The target is a DUF4913 domain-containing protein from Actinomycetes, and the sequence used here may represent a single domain of it. Its binding site is a largely helical surface that mixes hydrophobic and charged side chains. The binder is a 63-residue minibinder of three helices.

Target sequence: MTTLAPETTQEQPQKGQSTTEQPKQPAFILYMDGPEYQDGLNRLTLWVRHLLLPVYGREVTSNAPWCNRWWEHKEAVAQLYGLWMAWQELTGPESAGTGPATWHRDYLTHIMAALRDPQGPFAGCKPGAHRAKEAPGMDQYPG

Starting binder sequence: NLTAKAFREIEELLDKFIEEGDDAEEFKKELEKLKKKYGKEFSEIAANFLSYFRNYKKRKAAQ

Structure prediction before any mutation:
Amino acid sequence: MTTLAPETTQEQPQKGQSTTEQPKQPAFILYMDGPEYQDGLNRLTLWVRHLLLPVYGREVTSNAPWCNRWWEHKEAVAQLYGLWMAWQELTGPESAGTGPATWHRDYLTHIMAALRDPQGPFAGCKPGAHRAKEAPGMDQYPG
Amino acid sequence: NLTAKAFREIEELLDKFIEEGDDAEEFKKELEKLKKKYGKEFSEIAANFLSYFRNYKKRKAAQ
């Protein structure tokens, strides 16, 4: 009986490795609820308030709307959260030298254009006048 | 740019305190060192980060 074992490159996980030192990758905010969601939203708000808007905020007009209560729009929360995660990856100390340009071209430009679309999530919002949006309906899926 | 550099430093400080579980008074002490480094424009950012950390600790303690 001549059975050759598979190659020895199969490695088990390092069971003795400390789990206290791994980088913490936050879950996407739409998977969060309760205190986790609130902590995630609060943390995102620090970045939006103190970096995104002071550096990249633009004049608010009817053709490029913005909502001072952007956190009331779940689409905006989701998109800004993704933009913030990309910021950390592409502009951080371990990013490649092309990272900042990639962030501006691929994420900032598209996400802010989508948010500030005159028919986007902030349509009808003005400074001091938040306007909630009603979701479209859906029939019962027969599944 | 001072805003982006200061923001990165305070984010790193916050992450350290979240991971190590130190209290808010120690965090405030470290924030005062950053305020000396970056000047008065740092005060609003520091206050908002301190408020965030205090609220984070309260929520974590309630879980």

On the target, Leu46, Trp47, His50 and Leu51 offer a packing surface, accompanied by the charges of Asp39, Arg43 and Arg49. The binder meets this site with its first and third helices. All structures and effects described below are computed predictions, and none has been confirmed by experiment. Each step mutates the current lead, initially the starting design, and is judged against it.

## Step 1: Y56R

The predicted effect of Y56R on binding is neutral. Tyr56, in the binder's third helix, rests against target Asp39, and arginine keeps that contact while adding a salt bridge. Another bridge appears between binder Glu11 and target Arg43, yet the new pairs bring no net benefit, and the mutation is not kept.

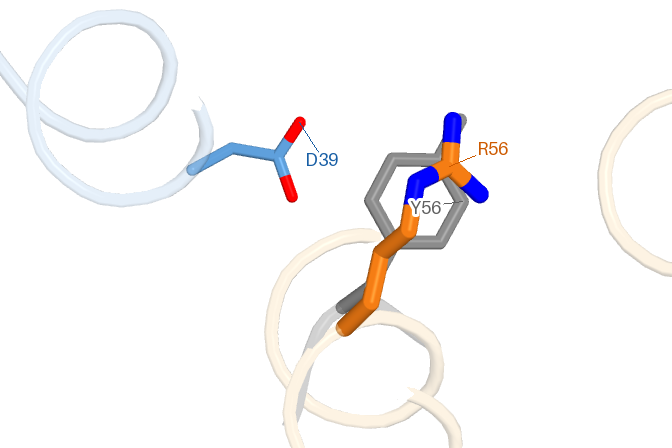
Y56R beside target Asp39, with the old side chain in gray, the new one in orange and the target residue in blue. Each close-up shows one of several predicted models, with close polar atoms joined by dashes; a bond that most other predictions lack is treated as absent in the text.

## Step 2: I45V+Q63Y

For I45V+Q63Y, the prediction is unaffected binding. Valine preserves the third-helix contact of Ile45 with target His50, while the terminal tyrosine gives up the contact of Gln63 with target Pro35. Binder Arg8 also exchanges a hydrogen bond to the target's Thr91 backbone for packing against Pro93. The current lead stands.

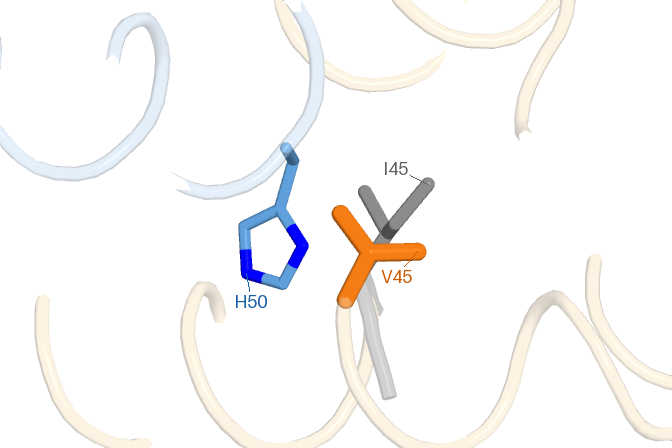
I45V beside target His50.

## Step 3: E11L+I45Q

Introduced into the current lead, E11L+I45Q produces a large loss in predicted binding. Originally, first-helix Glu11 only grazes target Arg43 and Trp84, and Ile45 lies against target His50. The variant cannot be placed reliably on the target, so its contacts are unknown and neither mutation can be singled out. Both are discarded.

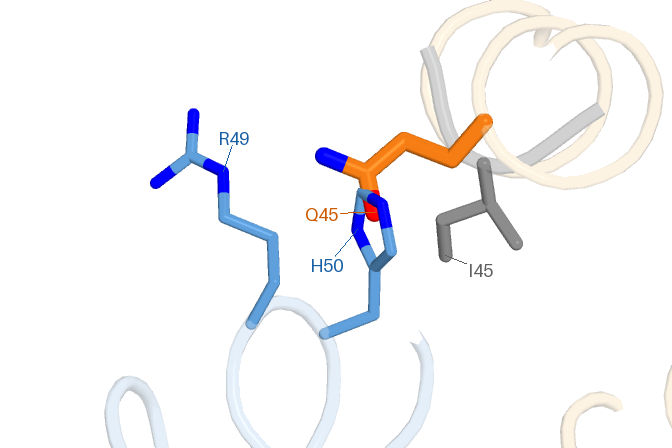
I45Q near target Arg49 and His50, with the variant superimposed on the earlier design's pose.

## Step 4: N48A+F49I

N48A+F49I is expected to lower affinity sharply. The pair alters two third-helix contacts: Asn48 hydrogen-bonds to target His50, and Phe49 packs against target Leu46. No dependable binding arrangement emerges, and the loss of either side chain could be responsible. The current lead is retained.

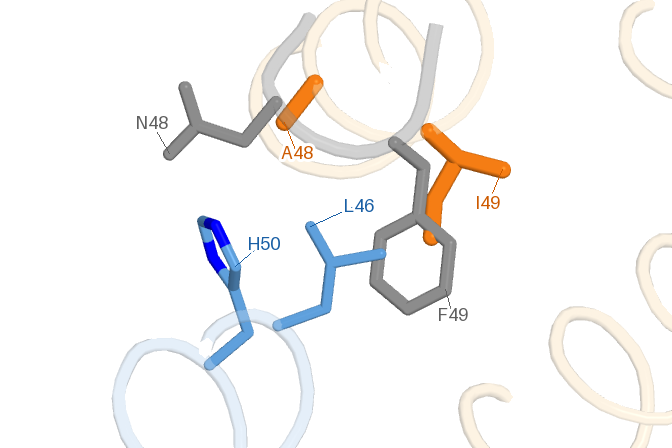
N48A+F49I with target Leu46 and His50.

## Step 5: I45Y

Judged against the current lead, I45Y reduces modelled binding. Tyrosine keeps the contact of isoleucine with target His50 and adds a hydrogen bond to its backbone, so the contacts do not explain the decline. A bulky, rigid ring may fit poorly here, and the mutation is dropped.

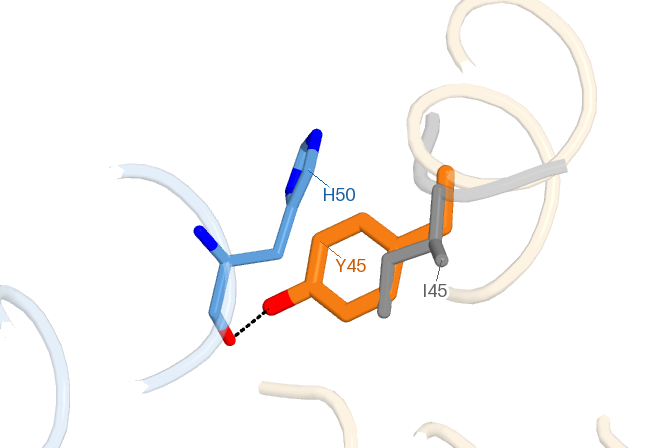
I45Y beside target His50.

## Step 6: E11L+F49L

The result for E11L+F49L is far poorer predicted binding. Leucines replace the glutamate near target Arg43 and the aromatic ring on target Leu46, leaving the binder's placement uncertain. Each position also features in an earlier large loss, but always alongside another mutation, so the cause remains unresolved. Neither change is kept.

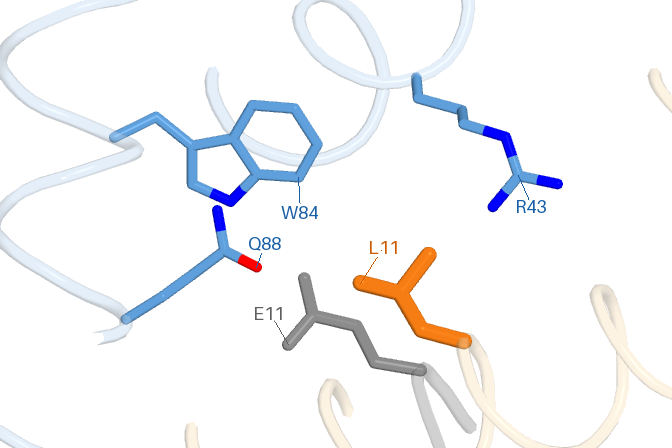
E11L with target Arg43, Trp84 and Gln88.

## Step 7: E44D

E44D produces no net change in computed binding. Glu44, in the third helix, forms a salt bridge with target Arg49 and leans on His50, whereas the shorter aspartate merely brushes His50. This bridge appears dispensable, although the current lead keeps its glutamate.

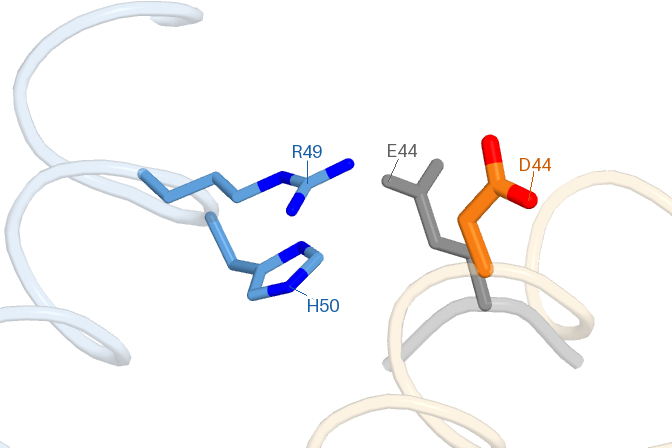
E44D with target Arg49 and His50.

## Step 8: R8E+F49V

R8E+F49V is expected to lower affinity greatly. It reverses the charge of first-helix Arg8, which bonds to the backbone of target Thr91, and shrinks the side chain on target Leu46. The variant has no reliable placement and is set aside. Large losses now accompany three different Phe49 replacements, suggesting that the ring matters, though none tests it alone.

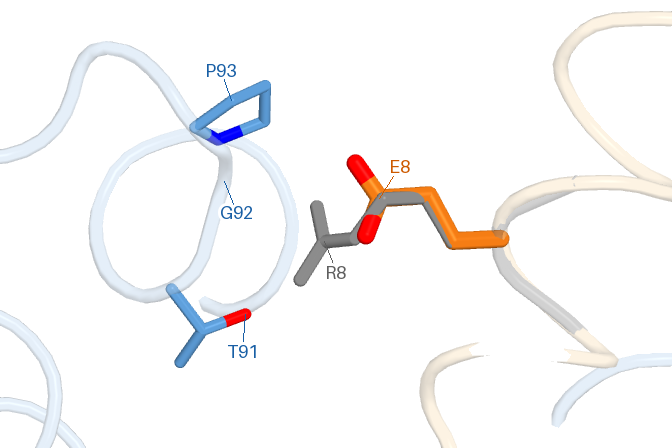
R8E near target Thr91, Gly92 and Pro93.

## Step 9: R8Q+R59E

The modelled effect of R8Q+R59E on binding is neutral. Gln8 loses the bond to target Thr91 and only skims Pro93. In the third helix, Glu59 forfeits the arginine's packing against target Pro35, Gln38 and Asp39, along with its salt bridge to Asp39. Neither arginine seems essential, although a bridge from binder Glu11 to target Arg43 may compensate. The current lead is unchanged.

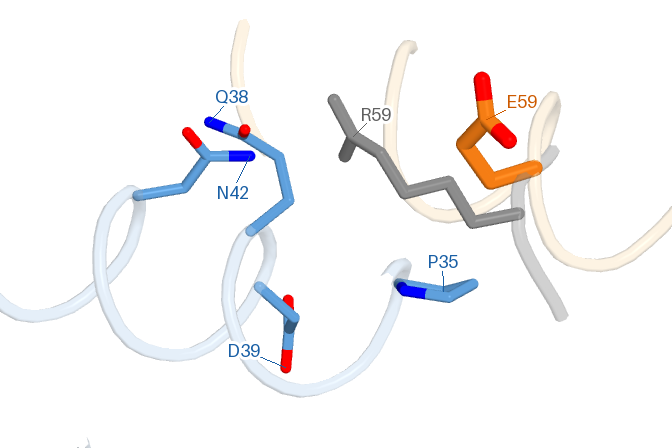
R59E with target Pro35, Gln38, Asp39 and Asn42.

## Step 10: N48D+R59N

For N48D+R59N, the prediction is improved binding. Asp48 retains the asparagine's hydrogen bond and packing with target His50 and adds a salt bridge to Arg49. Asn59 loses the arginine's contacts, and binder Glu11 again pairs with target Arg43. Adding a complementary charge at position 48 with little change in shape plausibly explains the gain, but that mutation is not isolated. The double mutant becomes the current lead.

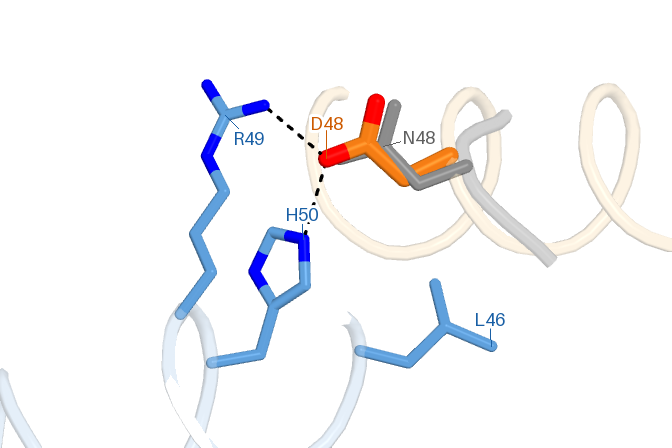
N48D with target Leu46, Arg49 and His50.

## Step 11: N59M

Introduced into the new lead, N59M produces a gain in predicted binding. Where asparagine makes no stable contact, methionine packs against target Pro35 and Asp39. Its longer, nonpolar side chain probably suits the proline ring, and the mutation is carried forward.

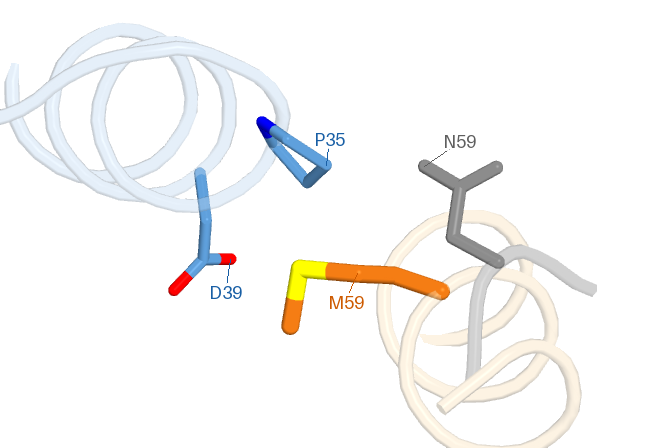
N59M with target Pro35 and Asp39.

## Step 12: I45M

I45M is expected to raise affinity for the target. Both side chains lie against target His50, so no new partner accounts for the gain. Flexible, unbranched methionine may follow the histidine ring more closely than isoleucine, valine or tyrosine, without the polarity of glutamine. It joins the current lead.

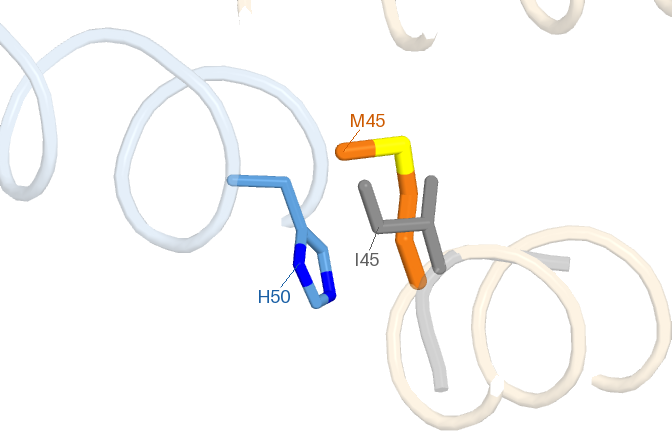
I45M beside target His50.

## Step 13: D15N+I18R

The computed effect of D15N+I18R on binding is a reduction. In the first helix, the Asp15 salt bridge to target Arg43 gives way to a hydrogen bond. Ile18 scarcely reaches Arg43, whereas Arg18 bridges to target Asp39 but brings a positive charge close to Arg43. The lost charge pair, the repulsion or both may outweigh the new bridge, and the variant is rejected.

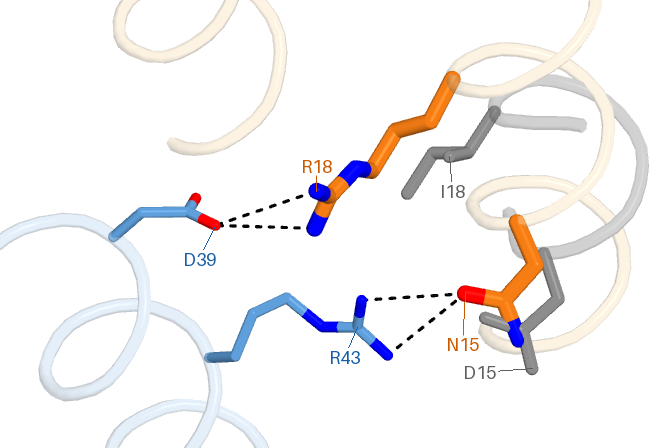
D15N+I18R with target Asp39 and Arg43.

## Step 14: E12Q

With E12Q, predicted binding is unaffected. Neither glutamate nor glutamine at this first-helix position engages the target consistently, which probably explains why removing the charge matters little. Glu12 stays.

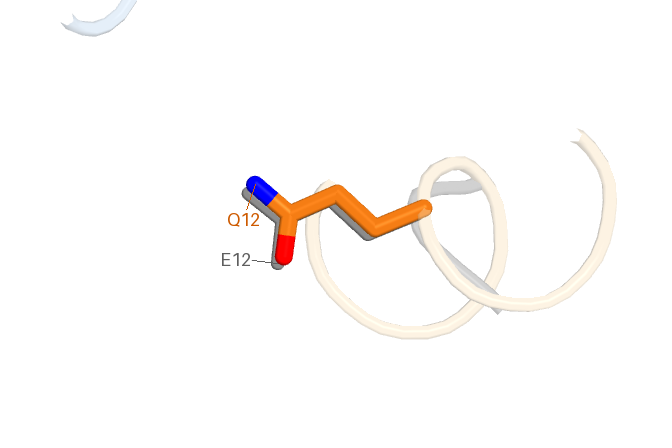
E12Q, with no target residue near enough to draw.

## Step 15: T3I

T3I produces no net change in modelled binding. Near the start of the first helix, threonine lightly touches target His50 and Pro54, and isoleucine extends this reach to Val55. The contacts seem too glancing to reward a more hydrophobic residue, and the mutation is not adopted.

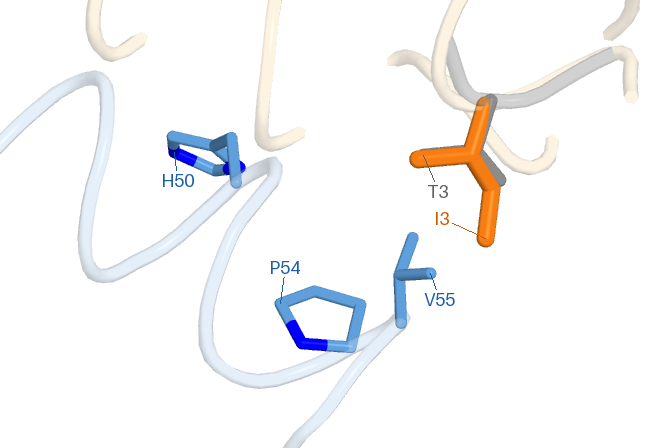
T3I near target His50, Pro54 and Val55, with the old binder superimposed on the new pose.

## Step 16: F42Y

F42Y is expected to leave affinity intact. This binder loop position has no persistent target contact with either ring, so the added hydroxyl apparently finds no partner across the interface. Phe42 is retained.

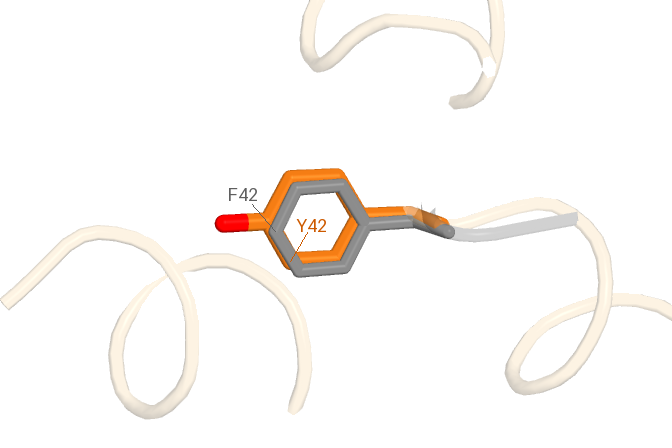
F42Y, with no target residue close enough to show.

## Step 17: K36A

The predicted effect of K36A on binding is neutral. Position 36 lies in the binder's second helix, where neither lysine nor alanine holds a contact with the target. The current lead stands.

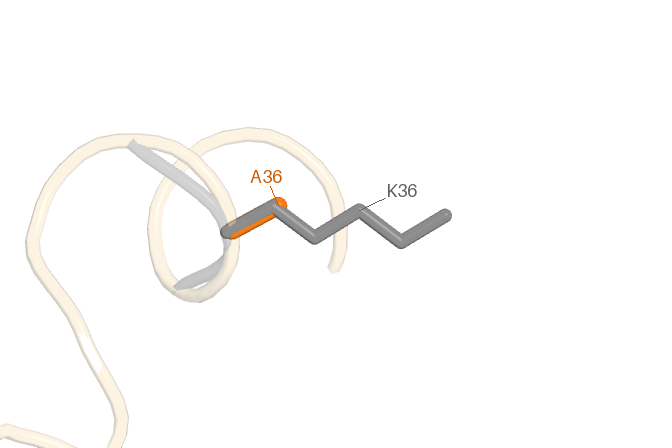
K36A, with the old binder superimposed on the new pose and no target residue within drawing range.

## Step 18: Y52I

The outcome for Y52I is much poorer predicted binding. In the current lead, third-helix Tyr52 hydrogen-bonds to target Asp39 and packs across Asp39, Asn42, Arg43 and Leu46. Isoleucine reaches only Asn42 and Leu46, and a new contact between binder Met59 and target Gln38 does not make up the difference. The broad ring, its hydroxyl or both appear important, and tyrosine is kept.

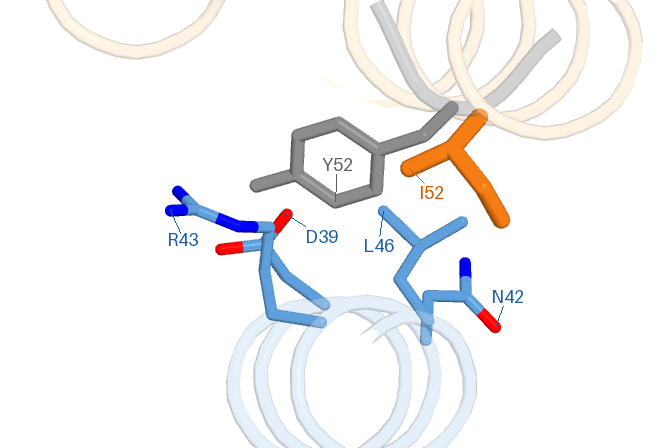
Y52I with target Asp39, Asn42, Arg43 and Leu46.

## The final design and the preferences of the site

The best design overall carries I45M+N48D+R59M relative to the start. It is predicted to bind far better than the starting binder, with a confidently modelled interface.

Final binder sequence: NLTAKAFREIEELLDKFIEEGDDAEEFKKELEKLKKKYGKEFSEMAADFLSYFRNYKKMKAAQ

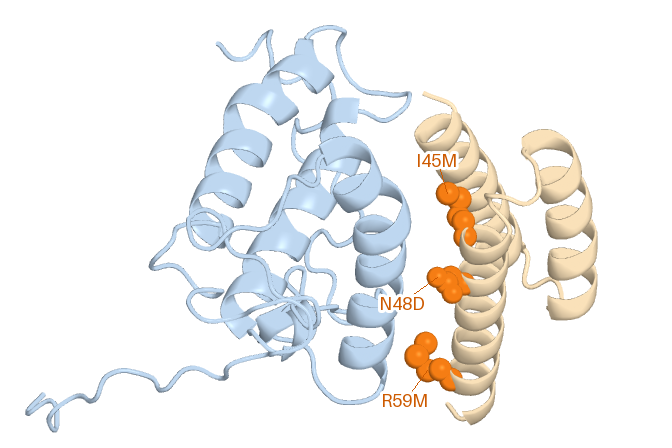
The whole final complex, with the target in pale blue, the binder in pale orange and the side chains that differ from the start as orange spheres.

The predictions favor a binder with aromatic side chains around target Leu46. Binder Tyr52 has the most direct support, while the case for Phe49 rests on paired mutations. Binder Phe7 covers target Leu46, Trp47, His50 and Leu51, but is never varied. Methionine is the preferred residue among those tried at binder position 45, against target His50, and at position 59, against target Pro35 and Asp39.

Around this packing, the favored design meets the target's arginines with acids: binder Glu11 and Asp15 pair with Arg43, and binder Glu44 and Asp48 pair with Arg49. Asp48 also hydrogen-bonds to target His50, whereas Glu44 tolerates shortening. An extra salt bridge is not sufficient in itself, and the mutations tried at binder positions 3, 12, 36 and 42 change little. The predictions argue against aliphatic replacements for Tyr52 and probably Phe49, against tyrosine at position 45, and, on the evidence of paired mutations only, against removing acids or adding positive charge near target Arg43.